Interviewer: The target is a DUF3558 family protein from Rhodococcus gannanensis: MVAGFVFTSVLLVGCGTETVSGEAVGAPESASAGSGPFDGCVGIPDEALAAAGLDPTKKAPDEESGTLGWTICTVEGDGVYLMIAGTDMTLDGVRADSLTIDHRDVEVAGRLAVQHRRLYDTVEESCILAFGSAQGVTMLRLDAKLSNSDPGDLCLSLSDRAVGLVPYLPS

The starting nanobody, numbered sequentially rather than by an antibody scheme, is: EVQLVESGGGLVQAGESLRLSCAASGSSSIIGMGGWYRQPPGKQREGVAAITLSGETDYAESVKGRFAISKANAKNTVYLQMNSLRPEDTAVYYCKVTGITGAYWGQGTQVTVSS

In silico complex, binder last:
């Protein structure tokens, strides 16, 4: 008579396939041609930006950002702006930034990102995904235009747009 | 750190104009996307105008055609020209600059439009 010990077998124990570890996803070699922070105006093809719902004819590099070690590209879309920013920091530095809130580890196109937003912004004003690599951090920030009266959840919108952009980010 | 200082607010009559200035200090590379917000008495803060790095502008419908945002990158300054002012434009006006590492707000400047 062996009927009493089966109750403990119902618990979810040791399913290692649900643990998100930073497993190395095989990125193509030589993802970045130059040295320094990633430049989204150069490193992301126009057709990828267009497929993400952005207008590549409205790319604008920030020529002054290099003095702080940032490389910034802003691209307009319908009702939104996307900022693509590269820098030498780490993901831990992003998590420790006191001017941002709602930090969450998420996965976009098979890559770990830190989703967050600026301290004073609502989810309808902006959302940020930060990706780590050997070259530092690349941030994608989606901002809603003021003329966009019903932008919805920008973190969902950003994640959808980023799926086609992530393959071009440094790994 | 970045500090924003607004100036140019005051008391005016309906139909008159004011020009607000927002000077940024502490970093010359922080002037990215600039904006103006306002908080009317007893109401929530609302967006008024925004300007991008490339200089494209965006306005709330209630001010479109009357207000104009501009910037002078060499001076780290964002401006708001407010024409044809109405009593409903009475508010504390705040400058916001969205920089590389975060967003910064000014202390606000009072604009009062009497009828």

Designer: Every structure here, and every rise, fall or lack of change in binding, is computed rather than measured.

Interviewer: Might Ile100Leu, in the binder's CDR3, be expected to bind the target more poorly?

Designer: Yes, poorer binding is expected. Neither version settles into a reliable pose, so contacts cannot explain why. The starting design remains the reference.

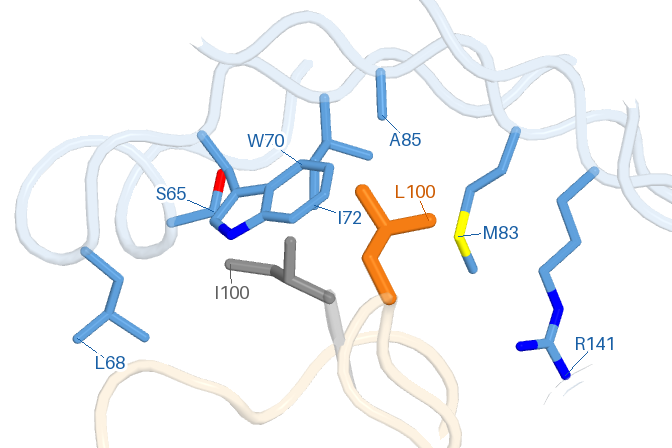
Ile100Leu near target Trp70, Ile72 and Met83, with the old side chain gray, the new one orange and target residues blue. These views use one predicted model apiece and draw its polar contacts as dashes; the discussion ignores those that don't recur across predictions.

Interviewer: Does Ala50Phe in CDR2, with Gly99Glu in CDR3, bind less or more avidly?

Designer: About equally, by prediction. The added ring and negative charge leave the pose uncertain, and neither is kept.

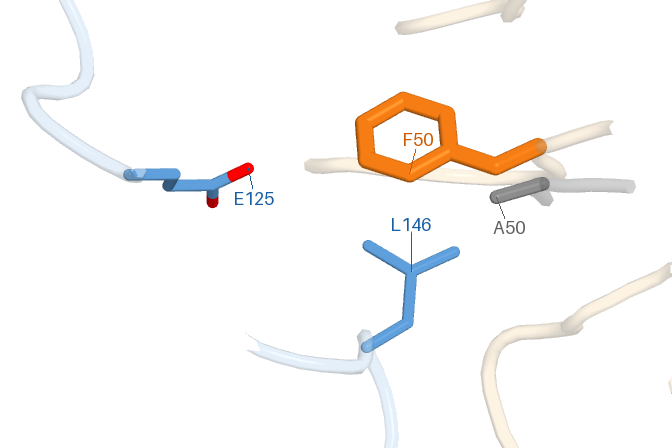
Ala50Phe with target Glu125 and Leu146.

Interviewer: Would ordering Thr101Met with Ala103Val, both in CDR3, give me a better binder?

Designer: Yes, a far better one is predicted, and it becomes the reference. A credible pose emerges, with Met101 against target Trp70 and Asp97, and Val103 against target Arg118, Tyr120 and Asp121. Larger nonpolar side chains probably help seat the loop against those aromatic rings, though the credit belongs to the pair.

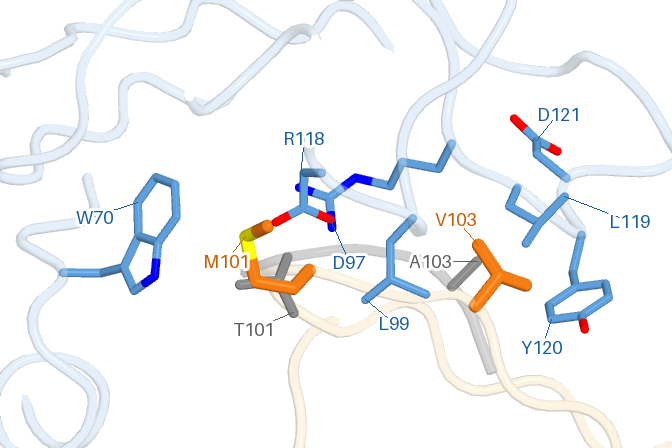
Thr101Met and Ala103Val with target Trp70, Asp97, Arg118 and Tyr120.

Interviewer: Is binding gained or reduced with Ile30Pro and Gly32Val in CDR1?

Designer: Gained, in the model, so both carry forward. Neither old residue holds a steady contact. Now Pro30 nestles against target Ser65, Leu68, Trp70 and Ile72, while Val32 reaches target Met83. That largely hydrophobic surface suits them, and both may also stiffen the loop.

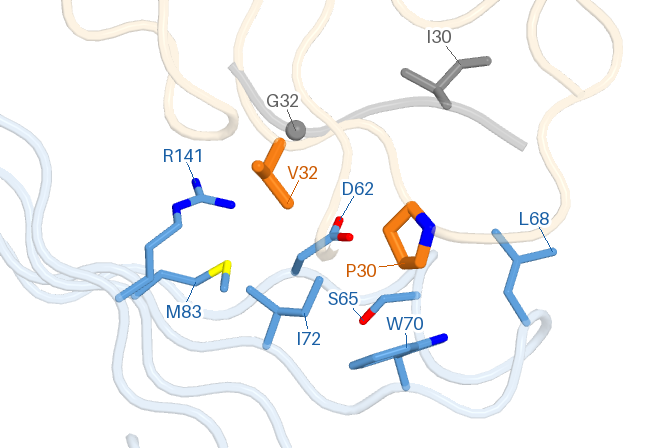
Ile30Pro and Gly32Val near target Leu68, Trp70, Ile72 and Met83, with the old binder laid onto the new pose.

Interviewer: What is the expected affinity change for Glu56Asp in CDR2?

Designer: None to speak of. Binder Glu56 lies against target Glu76, pairing two negative charges. The shorter aspartate gives up the packing but keeps the likely repulsion. The reference stands.

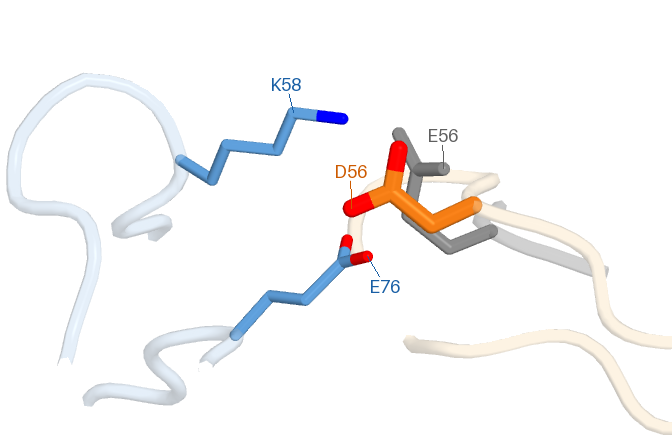
Glu56Asp with target Lys58 and Glu76.

Interviewer: Sort Thr52Val plus Glu56Asp, both in CDR2, into stronger binder, weaker binder or no change.

Designer: No change is predicted, so neither stays. Valine rests on target Tyr81 as the similarly shaped threonine does, suggesting the hydroxyl matters little. Binder Asp56 still faces the target's negative Glu76.

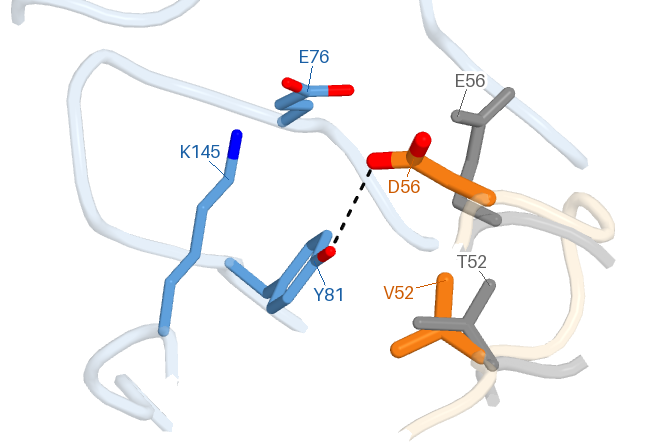
Thr52Val and Glu56Asp with target Glu76, Tyr81 and Lys145.

Interviewer: Might Thr98Ser with Ile100Phe, in CDR3, be expected to bind more poorly?

Designer: No, it should bind better, and it becomes the reference. Thr98 only grazes target Arg118 and Arg141, whereas the smaller serine hydrogen-bonds to both. Ile100 touches target Trp70 and Ile72; Phe100 spreads across Trp70, Met83, Ala85, Met139 and Arg141, and its backbone bonds to that arginine. Better hydrophobic filling and new polar bonds could both contribute.

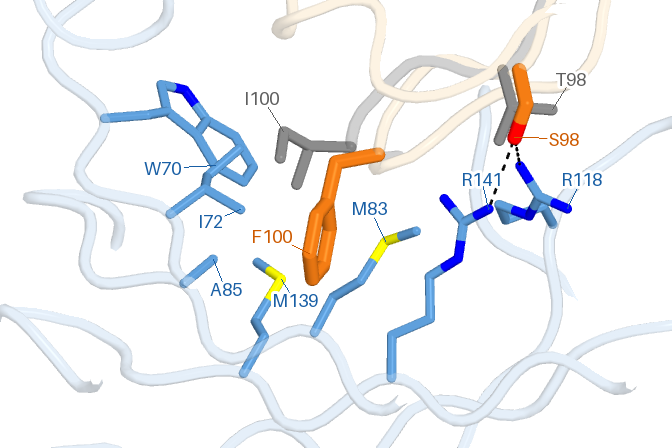
Thr98Ser and Ile100Phe with target Trp70, Met83, Arg118, Met139 and Arg141.

Interviewer: Does Gly102Ala, also in CDR3, bind less or more avidly than that reference?

Designer: About equally, the model says. Glycine's backbone hydrogen bond to target Arg118 gives way to alanine's contact with target Leu99. The trade seems even, and glycine stays.

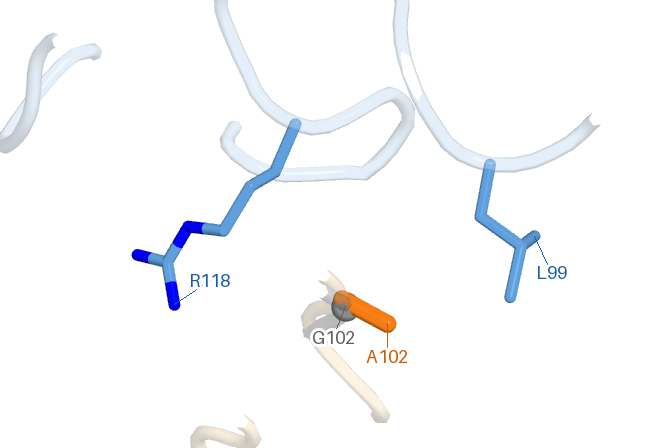
Gly102Ala with target Leu99 and Arg118.

Interviewer: Would ordering Asp58Ala in CDR2 with Gly99Phe in CDR3 give me a better binder?

Designer: No, a far worse one is predicted, and both are dropped. Asp58 lies along target Lys145, Leu146 and Ser147, hydrogen-bonding to the backbone of the last two and to the serine side chain. Alanine retains only a contact with Leu146. Meanwhile, Gly99's backbone bonds to target Arg118 and Arg141, but Phe99 holds only Arg141. Either loss could be costly.

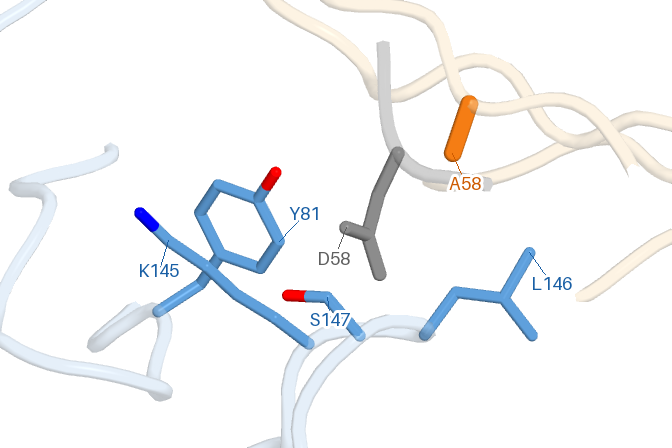
Asp58Ala with target Lys145, Leu146 and Ser147.

Interviewer: Is binding gained or reduced with Glu56Phe in CDR2?

Designer: Gained, as computed, giving a new reference. The charge conflict with target Glu76 disappears, and the ring lies across target Lys58, Lys59, Ala60, Thr74, Glu76 and Tyr81. Since aspartate made no difference, the benefit probably comes from losing the charge, covering more surface, or both.

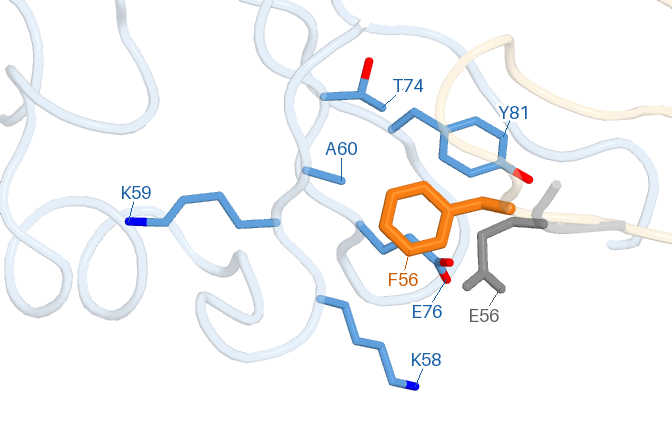
Glu56Phe with target Lys58, Ala60, Thr74, Glu76 and Tyr81.

Interviewer: What is the expected affinity change for Ser54Thr in CDR2 with Val103Ala in CDR3?

Designer: Essentially none, so the reference holds. Ser54 hydrogen-bonds to target Asp62 and the Ala60 backbone; threonine merely touches those residues and Thr74. Ala103 loses valine's contact with target Arg118, keeps Tyr120 and Asp121, and adds a backbone bond to Leu119. The gains and losses may cancel.

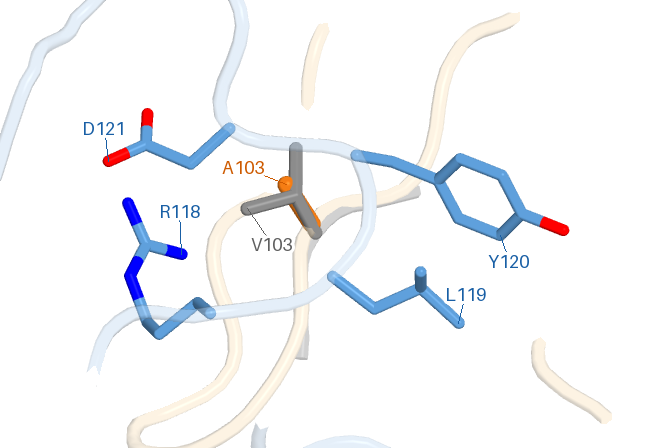
Val103Ala with target Arg118, Leu119, Tyr120 and Asp121.

Interviewer: Which bin takes Leu53Val in CDR2 with Tyr104Asp in CDR3: stronger, weaker or no change?

Designer: No change, by prediction, and neither is adopted. Leu53 touches target Asp62 and Glu64, while valine reaches only Asp62. Tyr104 just brushes target Leu99, and aspartate finds no steady partner. Those lost contacts appear to be worth little.

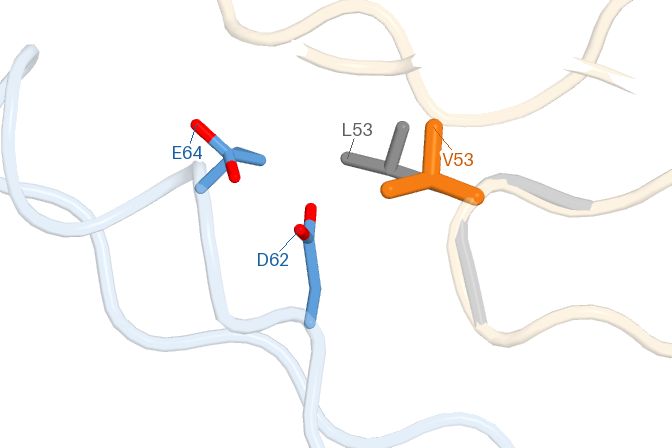
Leu53Val with target Asp62 and Glu64.

Interviewer: Might Leu53Ile in CDR2 with Ser98Tyr in CDR3 be expected to bind more poorly?

Designer: Yes, far poorer binding is expected, so both are discarded. Tyr98 leans on target Glu125 in place of serine's bonds to Arg118 and Arg141. Binder Gly99 and Gly102 also lose their backbone bonds to Arg118. Ile53 loses target Glu64, much as valine does, so the bulky tyrosine is the likelier cause, though it is not isolated.

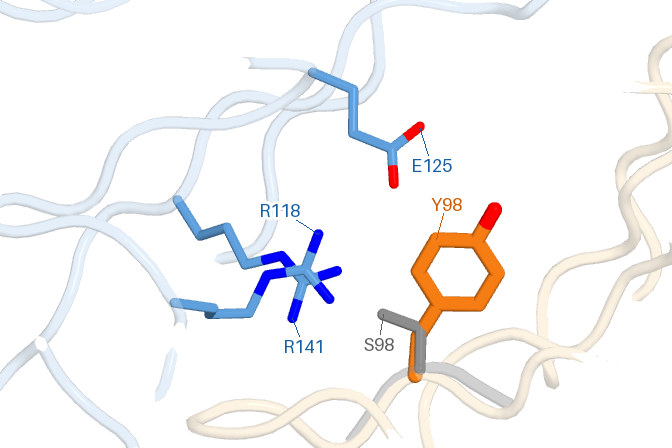
Ser98Tyr with target Arg118, Glu125 and Arg141.

Interviewer: Does Ser54Tyr in CDR2 with Phe100Tyr in CDR3 bind less or more avidly?

Designer: Less avidly, in the prediction, leaving the reference unchanged. Tyr54 still touches target Ala60 but loses serine's hydrogen bonds. Tyr100 keeps phenylalanine's contacts and adds bonds to the backbone of target Met83, Met139 and Arg141. Those might not repay the cost of burying a hydroxyl, or the trouble may lie at binder position 54.

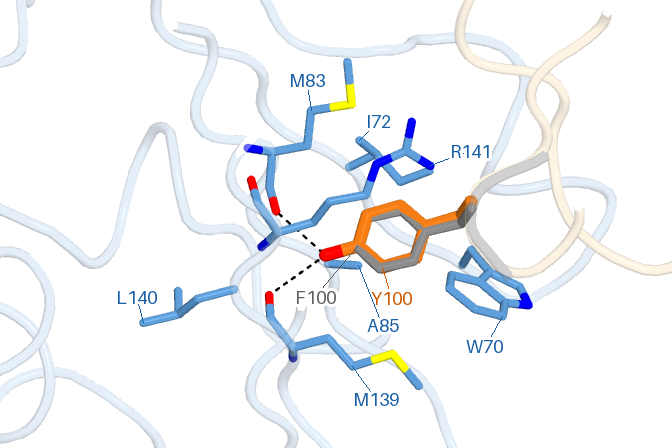
Phe100Tyr with target Trp70, Met83, Met139 and Arg141.

Interviewer: Would ordering Gly34Met in CDR1 with Leu53Gly in CDR2 give me a better binder?

Designer: Yes, a better one is predicted, and both are kept. Neither residue at binder position 34 steadily contacts the target. Gly53 gives up leucine's packing on target Asp62 and Glu64, only skimming Asp62, while binder Ser54 gains a bond to the target's Pro61 backbone. Glycine may let the loop settle, or methionine may support the fold; the contacts do not decide it.

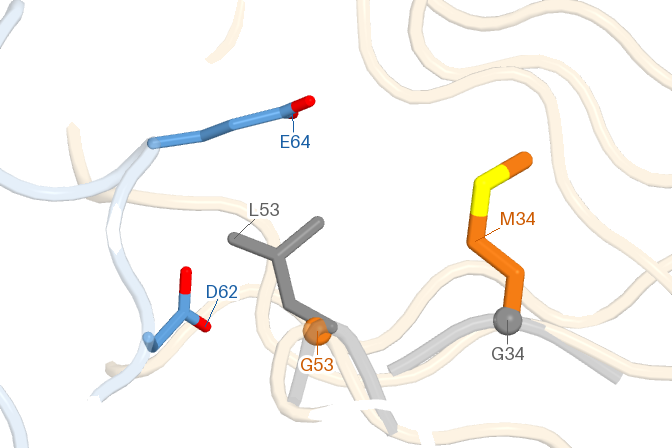
Leu53Gly and Gly34Met with target Asp62 and Glu64.

Interviewer: Which design comes out best overall?

Designer: That one, with a confidently modelled interface and far better predicted binding than the start: EVQLVESGGGLVQAGESLRLSCAASGSSSPIVMMGWYRQPPGKQREGVAAITGSGFTDYAESVKGRFAISKANAKNTVYLQMNSLRPEDTAVYYCKVSGFMGVYWGQGTQVTVSS

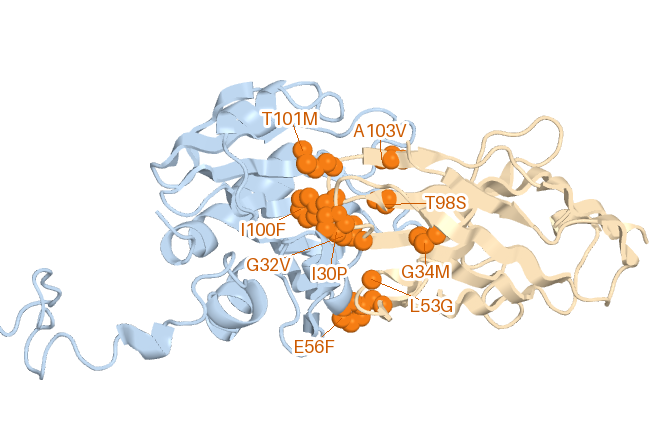
The final complex, with the target pale blue, the binder pale orange and side chains that differ from the start as orange spheres.

Interviewer: So what does this target want from a binder?

Designer: The predictions favor nonpolar cover for the target surface around Trp70 and Met83, supplied by binder Pro30, Val32, Phe100 and Met101. Beside it, they favor small residues, binder Ser98 and Gly99, that hydrogen-bond to target Arg118 and Arg141. Binder Val103 rests on target Tyr120, where alanine also seems tolerable, and binder Lys96 forms salt bridges with target Asp121 and Glu125.

In CDR2, they favor an uncharged aromatic at 56, a hydrogen-bonding aspartate at 58 for the target's Leu146 and Ser147, and small residues at 53 and 54, with Gly53 accompanied by Met34 in CDR1.

They argue against an acid at binder position 56, facing target Glu76. They also disfavor bulky rings at 98 or 99, removing Asp58, and tyrosines at 54 and 100, although those warnings come from paired substitutions.